Student: The site on glycine cleavage system H protein from Carboxydothermus hydrogenoformans mixes acidic side chains with hydrophobic ones. How does an antibody Fv cover the oily parts without stranding charges away from water?

The target is: MSVVPKDLKYSREHEWIKVDGNIGIIGITDFAQKSLGDIVFIELPGVGDEISAGDSFGVVESVKAASDLYAPVSGKVVEVNEEVIESPQLVNEDPYGKGWMIKVEISNEAELDELLSPEDYEKLLEEEGE

The starting Fv is: VH: EVQLVESGGGLVQPGGSLRLSCAASGFVSIQDIMNWVRQAPGKGLEWVGQIQPKPRGYTTHYAESVKGRFTISRDDSKNSLYLQMNSLKTEDTAVYYCARQSNIFGIVGMYWGQGTTVTVSS VL: DIVMTQTPLSLSVTPGQPASISCKSSQSLVDSFGNTLLNWVLQKPGQSPQRLIYEASNRDSGVPDRFSGSGSGTDFTLKISRVEAEDVGVYYCMQDLELVTFGQGTKLEIK

Folding the sequences together gives this model.
């Protein structure tokens, strides 16, 4: 059973965002990290980079696949988690905590209304499991 | 569950044009590779072409039999796939399916529509 | 283009008996991660195609375990351990390593 915290919003591409004022903290969900298996490489943007909702902001690679990371919102990167770059397994171990990836200054708050609630994300997971 | 619905099929004369649409309902990823596949009456499946997702530049590829006549496009905001068919030939008569391929975080999915029929006849 | 060749093109099977379908590719279907990008697709009469097997040997959700896929590189086999009436239709192998190509199809009928 995948964990879906109630205080987050979710993309259809299995990224989560935690909103704190105008800052969004972004990572991939417990479902995504379980599906990937052991993560061995993560490439993230640099501080100061601009990202647009729906565009790739990075790459994650496991023993079986490489996948793009998609931005749930538009914004400017203000922090990058260097620990997950050095120790990618942190994403497997603690996807909603130590496995966070980037923090962005959100540039278009209306985009948050297009994201999934925890309940709607749980429905998405049920549909993919059928 | 994901449902794909093709539309825009019909009867058209040789040399004519037709535009097919494929709309998705349910939760689908904008990372999908989207394909058109056709099946002539009594024949097997034939790949027509595909369009890559946005991070891959929406790059398109086509089967040799349709190259230069067909154009694939997508509109991710509408979860829609399109096939513009020009200079139609009788051999283009087929049921046209959209097919979405998903491989996100090792999650492998494949979704097929119900098909729309194109008949090219004088 | 990667060419996919199926044999036989037609198969008539007594219910309860096994069936085997061969597929050969013109080049290796193994990707850089070691995954084999070979799929088996079934089209039942009057229906849209549906995937049975992905990555050579993995059954899709809801596919009965009497279906099994095997093979590697360029030679692949779909086996049905005990054919049932609901298994009738046309079976295609399909590669998705480099674009997409289908085999010619194998029509399965019940005797």

Tutor: We can compare variants, though every structure and outcome here is computed rather than measured. Numbering is sequential along each chain, and the binder's residues are marked heavy or light.

Student: Is the light F33->W candidate a stronger binder?

Tutor: No, it is predicted to be weaker. In CDR-L1, light F33 rests against target E61, K64, A65 and A66. With tryptophan, no reliable binding arrangement emerges, perhaps because the larger ring fits that stretch poorly.

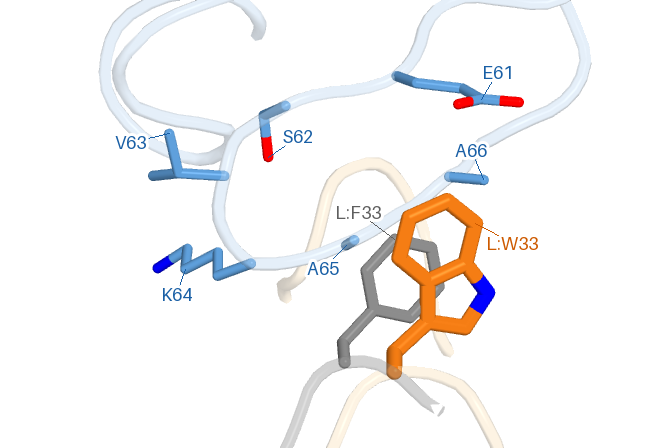
Light F33->W beside target E61 to A66, with the old side chain gray, the new one orange and target residues blue. Here and below, any dashes link polar atoms that lie close in one sampled model; the text follows the consensus of the predictions, so the two can differ.

Student: How does light S61->Y affect the favourability of binding?

Tutor: It is essentially unaffected in the prediction, so serine stays. This CDR-L2 serine has no consistent partner. Tyrosine reaches target G129, while heavy F27 loses touch with target K123.

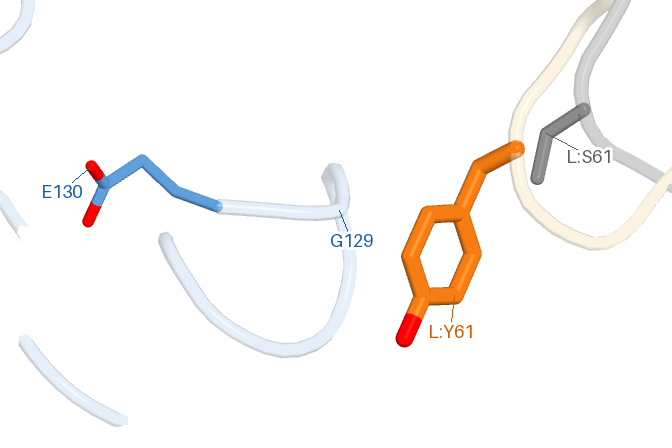
Light S61->Y near target G129 and E130.

Student: Would light F33->S be preferred over the current lead?

Tutor: No, the starting design is expected to bind better. Serine offers little surface to replace the ring against target E61 and K64 to A66, which may be why the complex becomes uncertain.

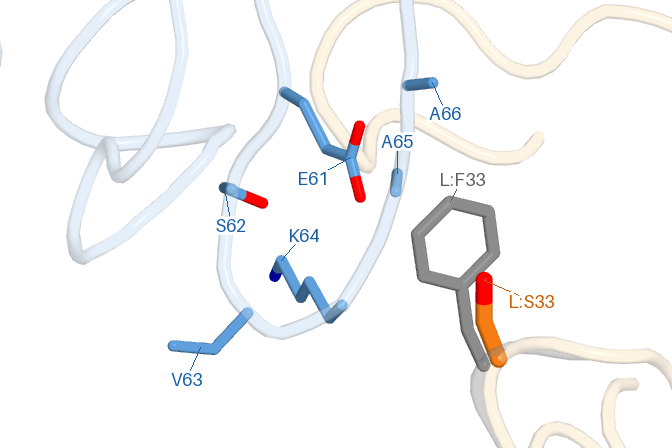
Light F33->S, overlaid on the earlier pose, beside target E61 to A66.

Student: Does binding go down after heavy F105->Q?

Tutor: Yes, predicted binding falls. Heavy F105, in CDR-H3, nestles among target H14, I28, A32, L36, V60, S67 and L69, with backbone hydrogen bonds to L36 and S67. The glutamine variant cannot be placed reliably, and a polar amide probably suits this largely hydrophobic pocket poorly.

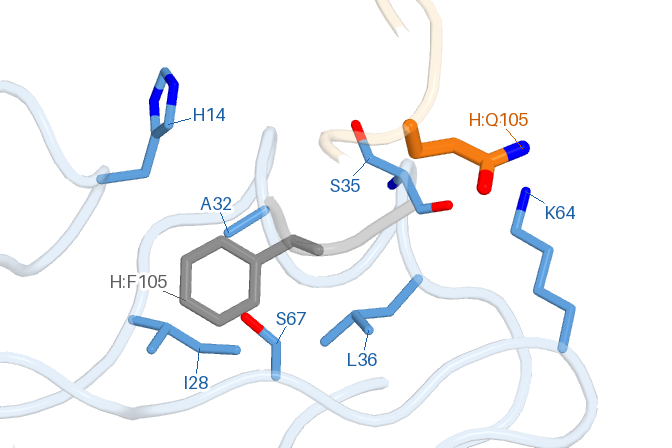
Heavy F105->Q, overlaid on the earlier pose, among target H14, I28, A32, L36 and S67.

Student: Does heavy Q31->H improve complementarity?

Tutor: Yes, modelled binding improves greatly, and this becomes the current lead. The CDR-H1 histidine keeps glutamine's contacts with target E13 and Y70, adds G54 and hydrogen-bonds to its backbone. A rigid ring may hold that bond well aligned. Elsewhere, the heavy G26 backbone bonds to target R12, heavy F27 leaves that arginine, and heavy I107 gains target H14.

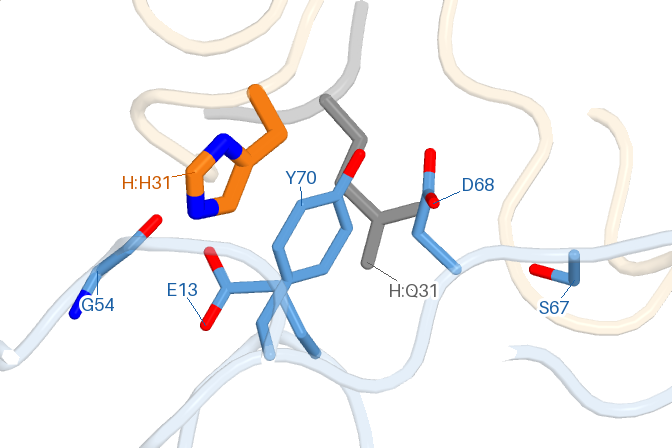
Heavy Q31->H with target E13, G54 and Y70.

Student: Does adding heavy P55->L make a stronger binder?

Tutor: Yes, it is predicted to be stronger, and the substitution is carried forward. Proline in CDR-H2 touches target Y70, while leucine also reaches S56. That wider coverage plausibly explains the gain, although heavy H31 no longer presses against target G54.

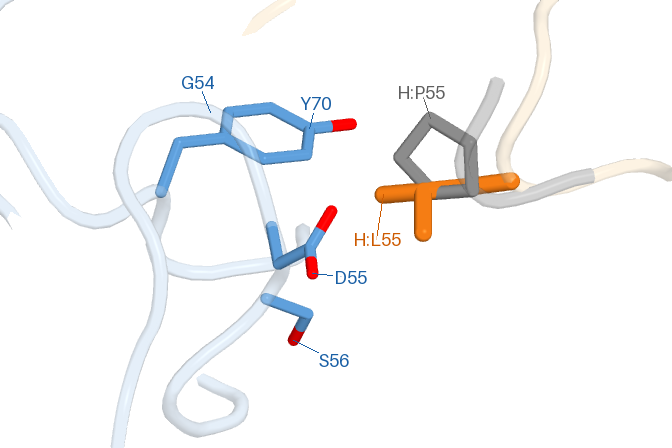
Heavy P55->L with target S56 and Y70.

Student: What does heavy I107->L do to the favourability of binding?

Tutor: It goes down in the prediction. This CDR-H3 isoleucine meets target H14, F31 and S35, whereas leucine loses H14. The two are similarly oily, so the position of the branch seems to matter.

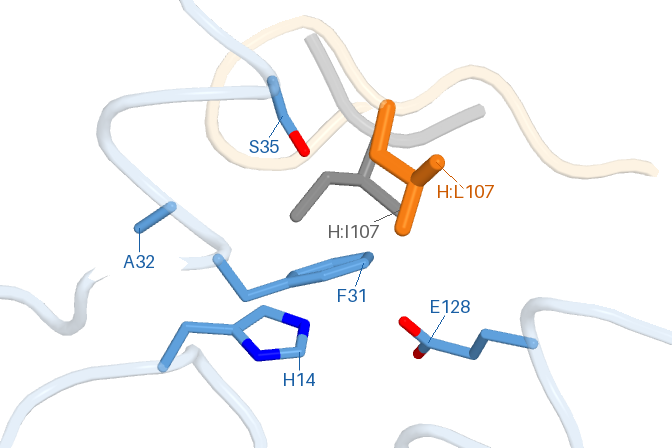
Heavy I107->L with target H14, F31 and S35.

Student: Would light F33->V be preferred for engaging the target?

Tutor: No, the current lead is expected to bind far better. No dependable complex emerges, and short, branched valine probably cannot span target E61 and K64 to A66 as the ring does.

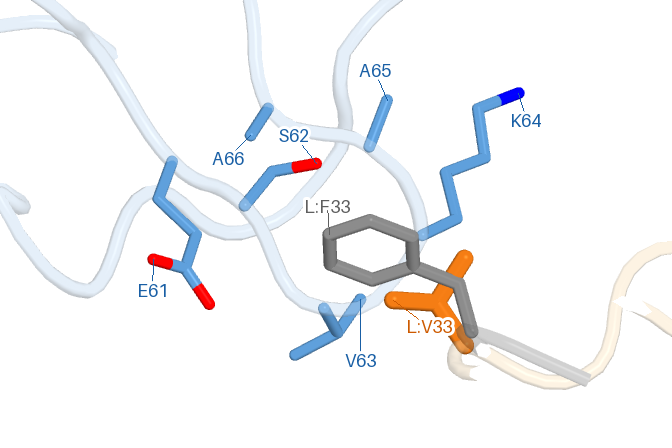
Light F33->V, overlaid on the earlier pose, beside target E61 to A66.

Student: Does binding drop with heavy Y111->F?

Tutor: Yes, computed binding drops sharply. This CDR-H3 tyrosine only grazes target E128, yet removing its hydroxyl leaves the antibody's placement uncertain. The contacts do not explain so large an effect.

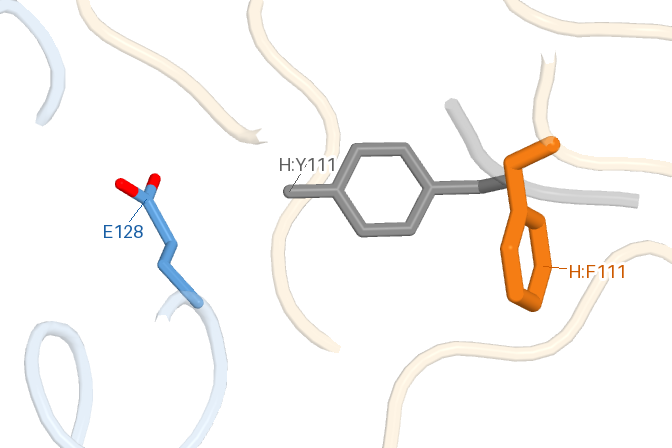
Heavy Y111->F near target E128.

Student: Does heavy S29->K improve the fit?

Tutor: No, predicted binding is far worse. The CDR-H1 serine hydrogen-bonds to target E13. Lysine, despite its complementary charge, loses that bond and merely brushes target R12. Heavy F27 regains target R12 and heavy H31 regains target G54, but heavy F27 leaves target L116, K123 and L124.

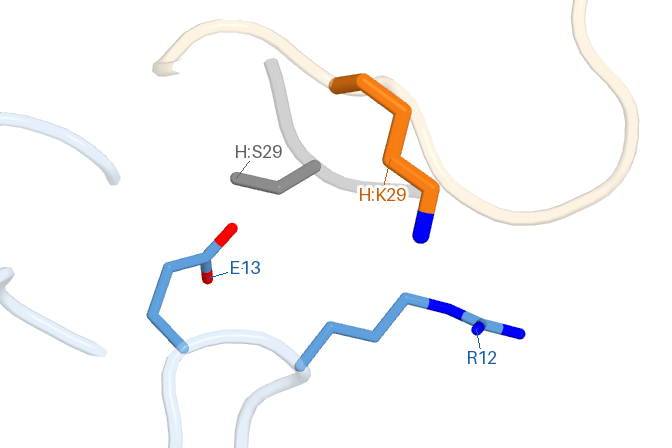
Heavy S29->K with target R12 and E13.

Student: Is the heavy S29->Y candidate a stronger binder?

Tutor: No, it is modelled as weaker. Tyrosine gives up the bond to target E13 and finds no lasting partner. Again heavy H31 regains target G54 while heavy F27 loses target L116, K123 and L124. Both substitutions suggest that bulk here displaces the neighbouring part of the loop.

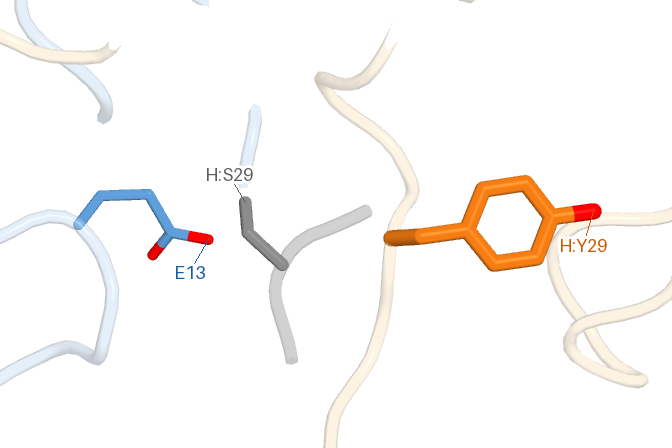
Heavy S29->Y near target E13.

Student: How is the favourability of binding affected by light F33->D?

Tutor: It falls steeply in the prediction, with no well-defined complex. Aspartate removes the ring and would bring negative charge near target E61, both plausible costs.

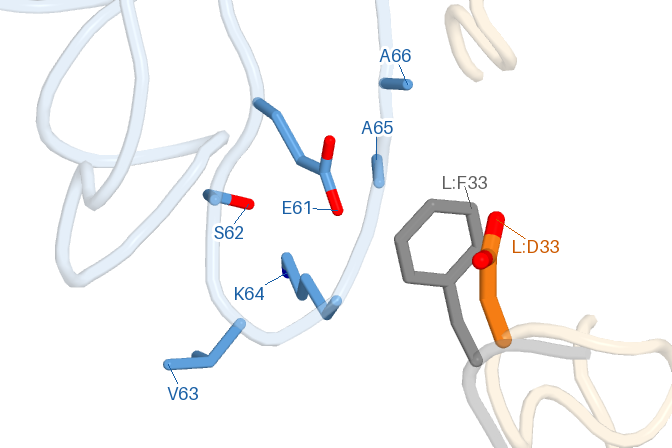
Light F33->D, overlaid on the earlier pose, beside target E61 to A66.

Student: Would heavy F105->I be preferred over the current lead?

Tutor: No, the lead is predicted to bind far better. Its phenylalanine occupies the pocket around target I28, L36, V60 and L69, now touching E15 too, while the isoleucine variant has no trustworthy placement. Since polar and aliphatic replacements both lose, the ring's reach and flatness probably count.

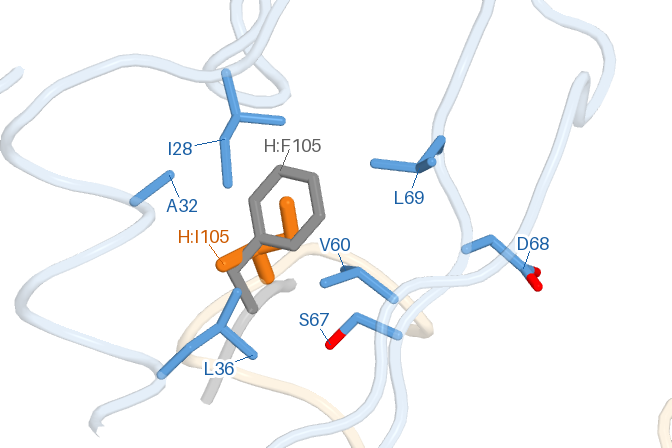
Heavy F105->I, overlaid on the earlier pose, among target I28, A32, L36, V60 and L69.

Student: Does light F33->L improve complementarity?

Tutor: No, modelled binding worsens greatly. Leucine keeps target K64, A65 and A66 but loses E61. Every replacement tried here loses, suggesting a need for phenylalanine's particular size and shape, though the contacts leave unexplained why serine costs less than leucine.

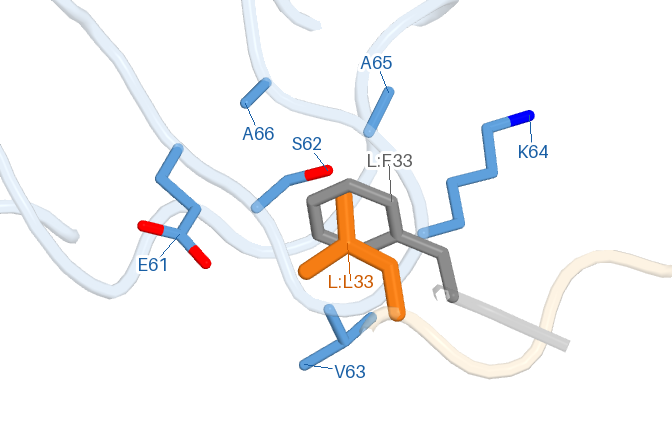
Light F33->L beside target E61 to A66.

Student: Which candidate ranks highest overall?

Tutor: The one carrying heavy Q31->H and heavy P55->L. It is predicted to bind far better than the start, with a confidently modelled interface.

Its sequence is: VH: EVQLVESGGGLVQPGGSLRLSCAASGFVSIHDIMNWVRQAPGKGLEWVGQIQPKLRGYTTHYAESVKGRFTISRDDSKNSLYLQMNSLKTEDTAVYYCARQSNIFGIVGMYWGQGTTVTVSS VL: DIVMTQTPLSLSVTPGQPASISCKSSQSLVDSFGNTLLNWVLQKPGQSPQRLIYEASNRDSGVPDRFSGSGSGTDFTLKISRVEAEDVGVYYCMQDLELVTFGQGTKLEIK

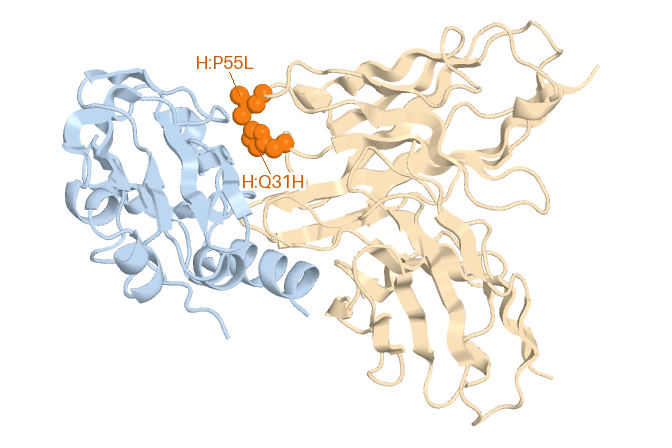
The whole final complex, with the target pale blue, the binder pale orange, and heavy H31 and L55 as orange spheres.

Student: What does this target want from a binder?

Tutor: The predictions favour phenylalanine both at heavy 105, in the hydrophobic pocket, and at light 33, against target E61 and K64 to A66. They also favour isoleucine at heavy 107 to reach target H14, histidine at heavy 31 to bond with the target G54 backbone, and leucine at heavy 55 to cover target S56 and Y70.

A small hydrogen-bonding serine at heavy 29 suits target E13 and appears to keep heavy F27 against target L116, K123 and L124. Heavy R56 forms a salt bridge with target D68, and light N35 bonds to the target K64 backbone, though no substitution tests either.

The predictions argue against replacing the rings at heavy 105 and light 33, adding bulk at heavy 29, moving the branch at heavy 107, or removing the hydroxyl of heavy Y111.